Interviewer: The target is the RNA polymerase sigma-70 region 4 domain-containing protein from Prevotella.

Target sequence: MDDLSKELQDFLISMGKDEKRFGERLTGYTRQIINMLYSTDAQILEEYYGLFGQEPHRLDDLAHRYKVSPEIMQQGIEACLRKIAVSPEWQQIKPLTKLKAIRIK

Starting minibinder: MSYSPEEVARAIAKAFEGGRLSLRELRRVIREIGRVDPAEALRVLRELRRSGFRKKRYLLFIEIMEFVYEVLEEEQ

Predicted complex (target, then binder):
């Protein structure tokens, strides 16, 4: 997985663990960016990373539910991460995710 | 020759809706303005959004740029 996708993944993991750290505006724009994907792909990302008020789902459970192998599910998630990571919208907002990740005081 | 934020936004909107300006070029132009004066970039973006873009995807990009410059303005 490339560095841009890893960077995005780290952010999504962090948001799933503690969404409040990032505030309503950054969280809301993150949701909108993810929803630029086809709805099924967006749903899979939200489920896998536990975004927007849900618990993260295990890769194996997602693969079973969507009737693909774990390897195909992993490849699909990585493809979605790459698509978002190179998007103009994400590139524009990304610096805010790194500015003192605690600006949500 | 010096131009107002409204004149700059109008020129950008005309070029963009006419197909003469890509999203990448829009980003670059706004970044150059903001490099000199982030508040000016924000005023231009607000005027640009007021002009009423026809395509939803471009509106999201504009809103995100506004958010970024609002944060930069607060950090000053």
């Amino acid at each position: 997985m490339d560095d841009l996708s890893k960077e995005l993944q780290d952010f999504l993991i962090s948001m799933g663990k503690d969404e409040k750290r990032f505030g309503e505006r950054l969280t809301g724009y993150t949701r909108q960016i993810i929803n630029m994907l086809y709805s099924t792909d967006a749903q899979i990302l939200e489920e896998y990373y536990g975004l927007f008020g849900q618990e993260p789902h295990r890769l194996d459970d997602l693969a079973h539910r969507y009737k693909v192998s774990p390897e195909i599910m992993q490849q699909g998630i990585e493809a979605c991460l790459r698509k978002i990571a190179v998007s103009p919208e994400w590139q524009q907002i990304k610096p805010l995710t790194k500015l003192k990740a605690i600006r949500i005081k | 020759m010096s131009y107002s934020p409204e004149e700059v936004a109008r020129a950008i909107a005309k070029a963009f809706e006419g197909g003469r300006l890509s999203l990448r070029e829009l980003r670059r132009v706004i970044r150059e303005i903001g490099r000199v004066d982030p508040a000016e970039a924000l005023r231009v973006l607000r005027e640009l959004r007021r002009s009423g873009f026809r395509k939803k995807r471009y509106l999201l990009f504009i809103e995100i740029m506004e958010f970024v410059y609002e944060v930069l303005e607060e950090e000053q």

Designer: All structures and outcomes here are computed predictions, untested by experiment.

Interviewer: What's the predicted binding verdict on L60->V with E63->F?

Designer: Unfavorable: much weaker binding. In the parent, both sit on the binder's fourth helix against target Y29, and L60 also reaches Q32, M36 and E89. The variant has no reliable pose. Valine may be too short or phenylalanine too bulky, but their effects can't be separated.

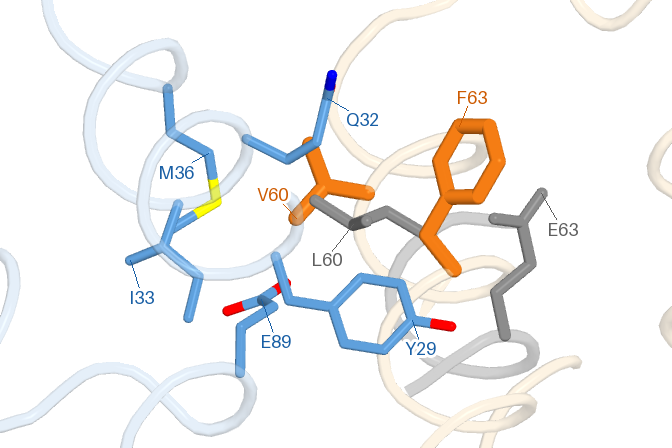
L60->V and E63->F by target Y29, Q32, I33, M36 and E89, with old side chains gray, new ones orange and target residues blue. Dashes in these pictures mark polar contacts in a single prediction; some don't hold up in repeat predictions, and the text doesn't count them.

Interviewer: Is binding predicted to be tighter or looser after I64->T?

Designer: Looser. Binder I64 nestles among target Y29, I33, E89, Q92 and I93, whereas the threonine variant finds no convincing placement. A smaller, polar side chain probably suits this largely greasy patch poorly.

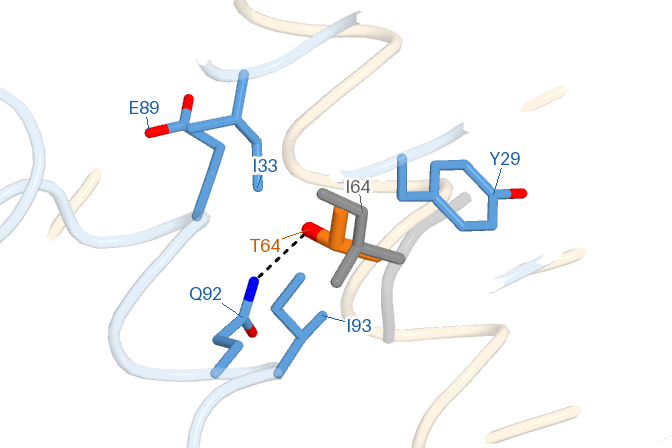
I64->T amid target Y29, I33, E89, Q92 and I93.

Interviewer: Is L60->W with V71->D expected to be a help, a hindrance, or neither?

Designer: A large hindrance, leaving the pose uncertain. Tryptophan could crowd the spot L60 fills by target Y29 and M36, while aspartate puts a charge where V71 meets the target's hydrophobic L96. Either could be responsible.

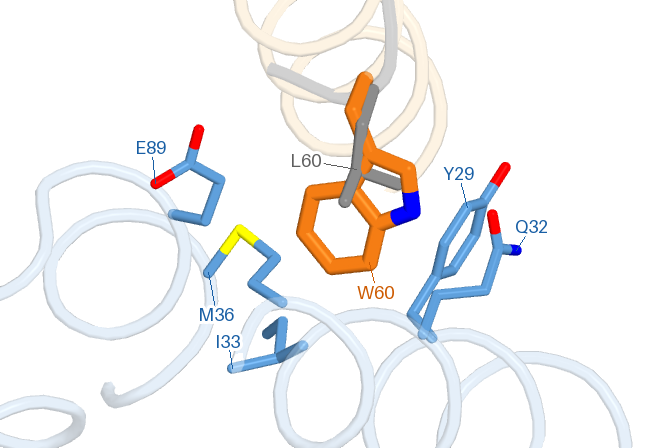
L60->W, overlaid on the parent's pose, with target Y29, Q32, I33, M36 and E89.

Interviewer: Predicted gain, loss or no change from F61->Y with E70->Y?

Designer: A large loss. The parent's F61 lies against target P88, E89 and Q92, and its E70 forms a salt bridge with target R25. One substitution adds a hydroxyl to a packed ring and the other removes the bridge's negative charge. With no dependable pose, I can't apportion blame.

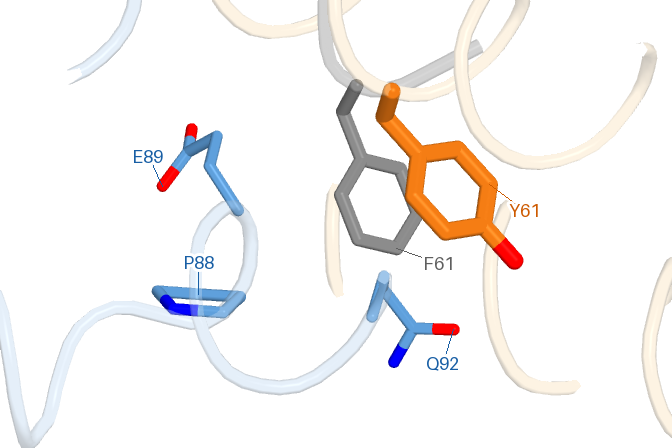
F61->Y beside target P88, E89 and Q92.

Interviewer: Would the R57->V variant be expected to lose its grip?

Designer: Yes, it would loosen greatly, with no settled pose. Binder R57 only grazes target E89, so direct contact hardly explains that. Perhaps its positive charge matters near the glutamate, or valine suits the helix less well.

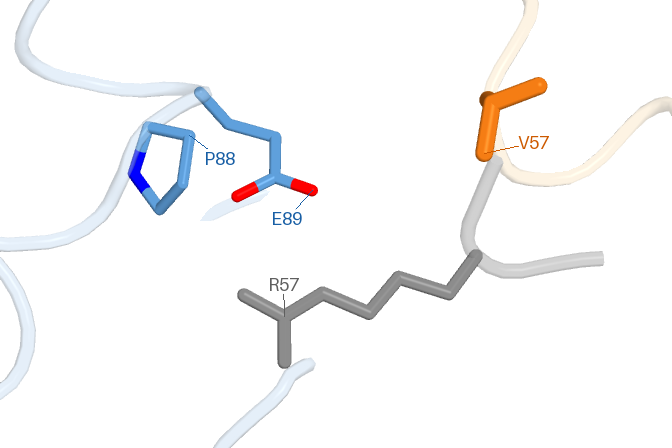
R57->V, overlaid on the parent's pose, near target P88 and E89.

Interviewer: What's the computed verdict on R31->D with F61->M?

Designer: Favorable: much stronger binding, and this becomes the parent. On the binder's second helix, R31 has no lasting contact, but D31 hydrogen-bonds to target Q92. M61 keeps phenylalanine's partners, P88, E89 and Q92. Binder R24 now meets target P88 and hydrogen-bonds to the V86 backbone, and binder R27 leans on Q91, though L60 leaves E89. The new bonds and methionine's flexibility may both contribute.

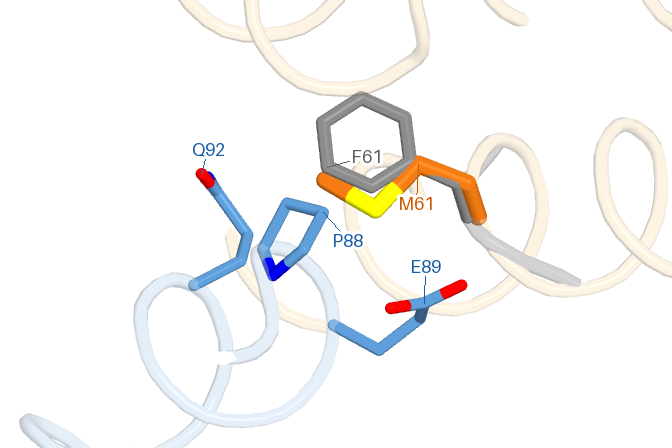
F61->M against target P88, E89 and Q92.

Interviewer: Tighter or looser in the prediction after R57->H with M61->F?

Designer: Far looser, with no trustworthy pose. In this parent, R57 makes a salt bridge with target E89, which a shorter, mostly neutral histidine is unlikely to preserve. A rigid ring also returns against target P88, so there are two plausible causes.

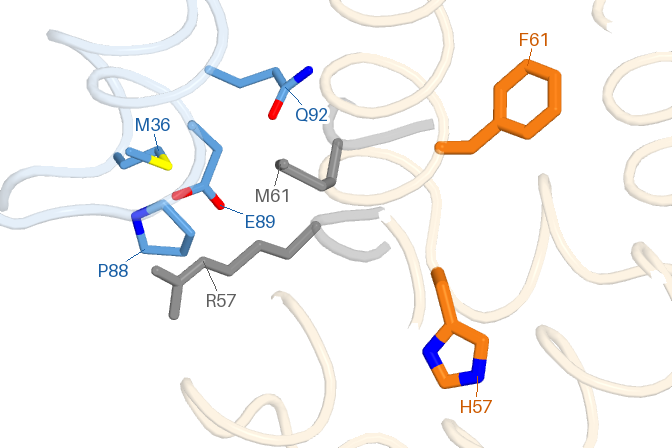
M61->F and R57->H, overlaid on the parent's pose, with target M36, P88, E89 and Q92.

Interviewer: And E63->S: a predicted help, hindrance, or neither?

Designer: Neither, really, so the parent stays. Serine touches target Y29 as glutamate does, and binder R57 adds packing against E89. Position 63 apparently needs neither glutamate's length nor its charge.

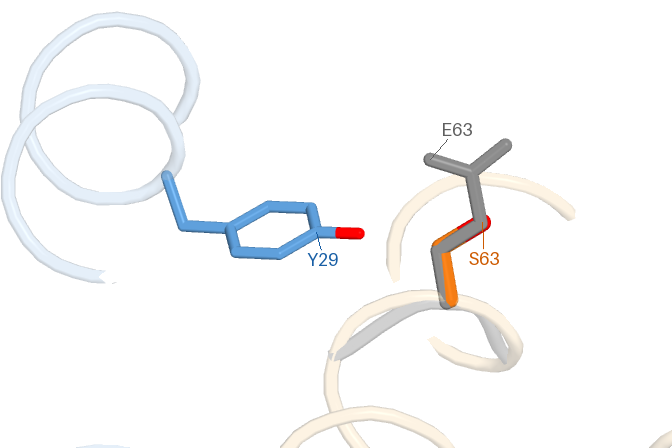
E63->S next to target Y29.

Interviewer: Gain, loss or no change expected from R57->F with E75->T?

Designer: A large loss. The binder gives up R57's salt bridge with target E89 and E75's with target R103. F57 makes no persistent contact, and T75 merely brushes R103. Losing charge pairs is a likely cause, though each one's share is unknown.

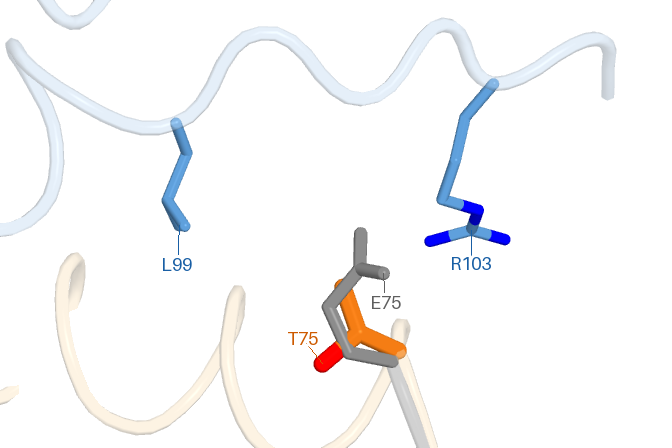
E75->T near target L99 and R103.

Interviewer: Would F67->M loosen the modelled grip?

Designer: Yes, greatly. Binder F67 spans target R25, L26, Y29, I93 and L96. Methionine keeps R25 and Y29 but loses the leucines and the isoleucine, and a new touch between binder R57 and target M36 doesn't compensate. This hydrophobic hollow seems to need a broad ring.

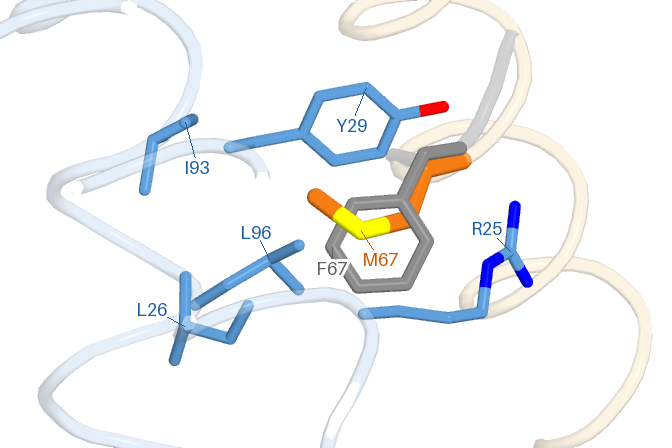
F67->M among target R25, L26, Y29, I93 and L96.

Interviewer: What's the predicted verdict on F67->V?

Designer: Unfavorable: much weaker binding, without a credible pose. Valine is smaller still and presumably can't bridge from target L26 to L96. Being hydrophobic appears insufficient here.

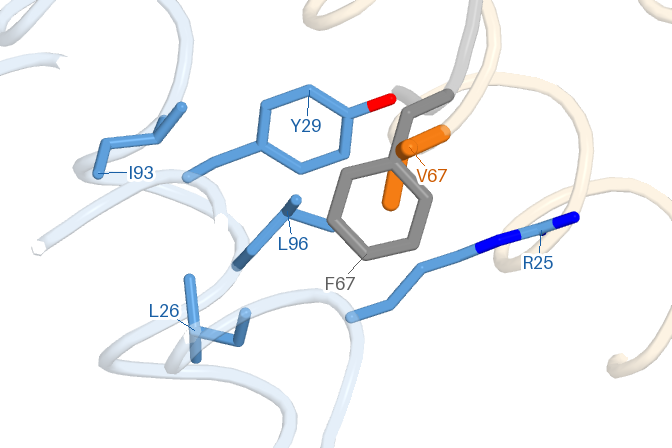
F67->V with target R25, L26, Y29, I93 and L96.

Interviewer: Is computed binding tighter or looser after R27->H?

Designer: Far looser. Binder R27 rests on and hydrogen-bonds to target Q91 and Q92. Histidine holds only Q92, and the bond from binder D31 to Q92 disappears. The ring may disturb how its neighbor meets that glutamine.

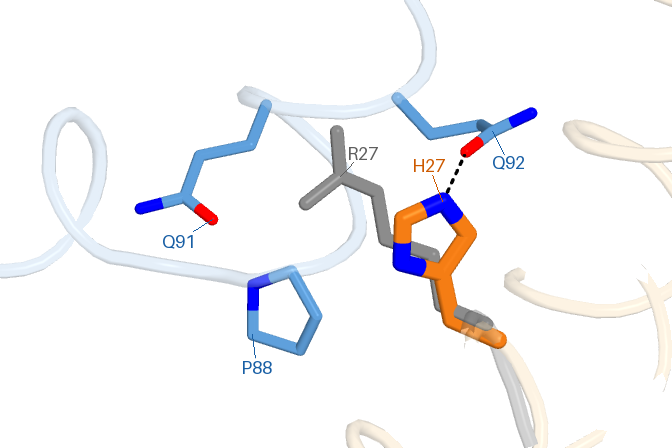
R27->H by target P88, Q91 and Q92.

Interviewer: Does R27->A help the predicted binding, hinder it, or neither?

Designer: It helps, and it joins the parent. Alanine gives up arginine's hydrogen bonds and scarcely reaches target Q92, but binder L23 gains packing on P88, as R57 does on E89. So those bonds are dispensable, and histidine's problem is more likely its shape. A small residue may let the helices seat better.

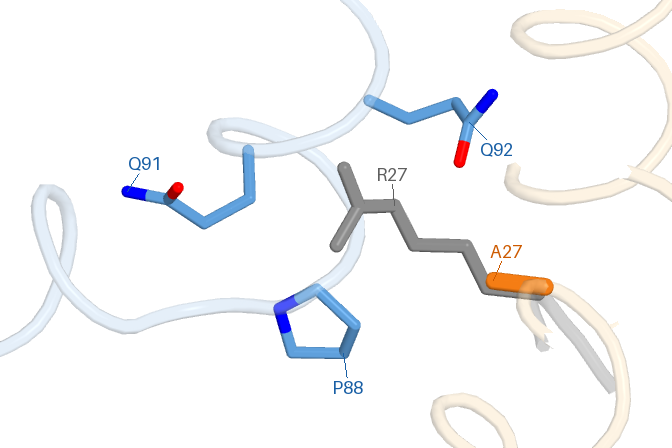
R27->A by target P88, Q91 and Q92.

Interviewer: Modelled gain, loss or no change from M61->H?

Designer: A large loss. Methionine fits along target P88, E89 and Q92, while the histidine variant has no well-defined placement. A stiff, polar ring is probably a poor replacement for a pliable nonpolar chain beside that proline.

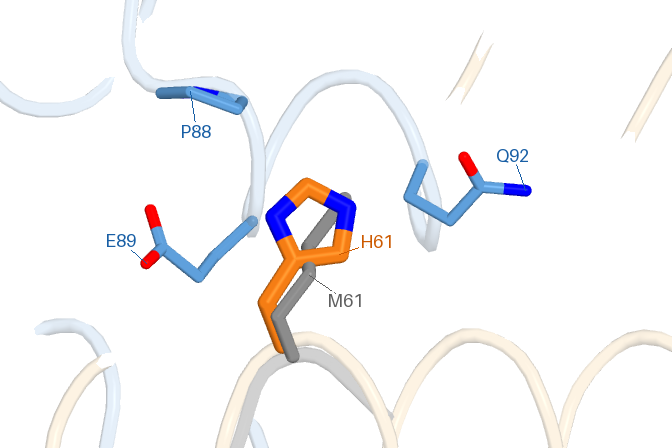
M61->H beside target P88, E89 and Q92.

Interviewer: With R24->M and E74->D, would the binder be expected to lose grip?

Designer: Yes, it would loosen. M24 still touches target P88 but can't make arginine's hydrogen bond to the V86 backbone. The shorter D74 loses E74's salt bridge with target K105 and finds no stable partner. Either loss could account for it.

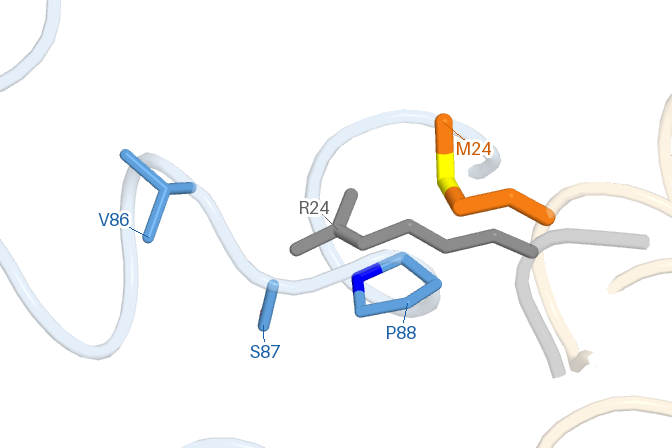
R24->M near target V86, S87 and P88.

Interviewer: What's the computed verdict on F16->L?

Designer: Favorable: stronger binding, so it is carried forward. Neither residue at this first-helix position makes sustained contact with the target. Binder A27 settles against target Q92, while binder I64 and V68 leave it. Those shifts don't clearly explain the gain, which may come from the binder's internal packing.

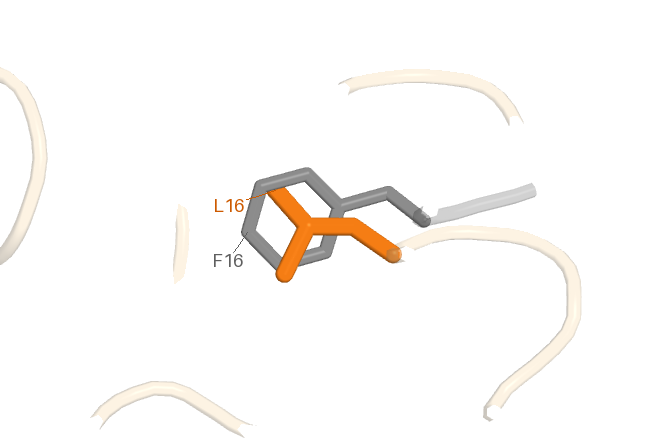
F16->L, with no target residue close enough to be drawn.

Interviewer: Tighter or looser predicted binding after M61->A?

Designer: Far looser. Alanine loses target P88 and Q92 and only skims E89. Binder R57 also loses its packing on M36 and E89, along with its salt bridge. Methionine seems both to fill space and to support that arginine's position.

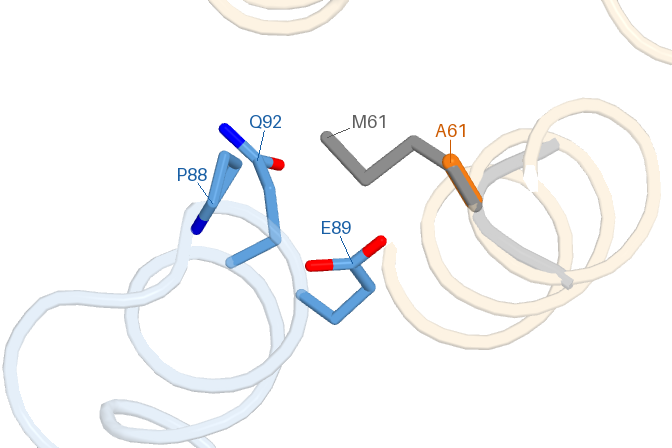
M61->A with target P88, E89 and Q92.

Interviewer: Is M61->F alone a predicted help, hindrance, or neither?

Designer: A hindrance. Phenylalanine still meets target P88, E89 and Q92, but binder A27 and D31 lose Q92, and R57 loses M36. The ring probably displaces its neighbors. With this substitution isolated, methionine comes out ahead of phenylalanine, at least in this parent.

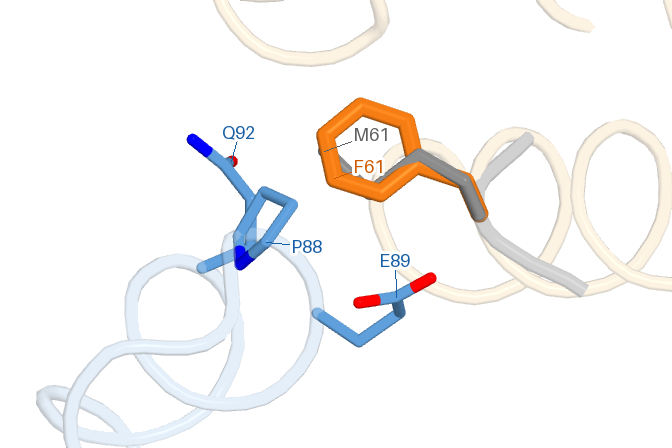
M61->F against target P88, E89 and Q92.

Interviewer: Which design is best overall?

Designer: The one carrying F16->L, R27->A, R31->D and F61->M. It is predicted to bind far better than the start, with a confidently modelled interface.

Its sequence is: MSYSPEEVARAIAKALEGGRLSLRELARVIDEIGRVDPAEALRVLRELRRSGFRKKRYLLMIEIMEFVYEVLEEEQ

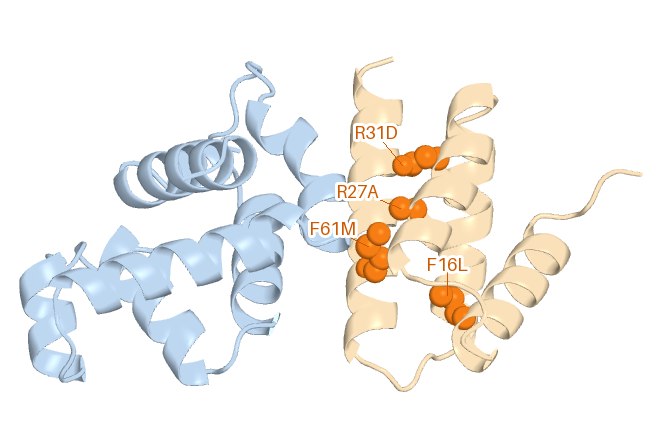
The final complex, target pale blue and binder pale orange, with side chains that differ from the start as orange spheres.

Interviewer: What does this target want from a binder?

Designer: The predictions favor a hydrophobic face on the binder's fourth helix. That means a broad aromatic at 67 for target L26, Y29, I93 and L96, isoleucine at 64 for Y29, I33 and I93, and flexible methionine at 61 along P88, E89 and Q92. Binder L60, V68 and V71 complete that face, though none is tested alone.

Around it, they favor arginine at 57 for target E89 and a small residue at 27. The best design also pairs binder D31 with target Q92, R24 with the V86 backbone, and E70 with R25, but the evidence for these comes from paired substitutions. Binder position 63 tolerates serine, and leucine beats phenylalanine at 16, away from the interface.

The predictions argue against shrinking binder positions 61, 64 or 67, putting a ring at 61 or histidine at 27, and giving up the arginine at 57.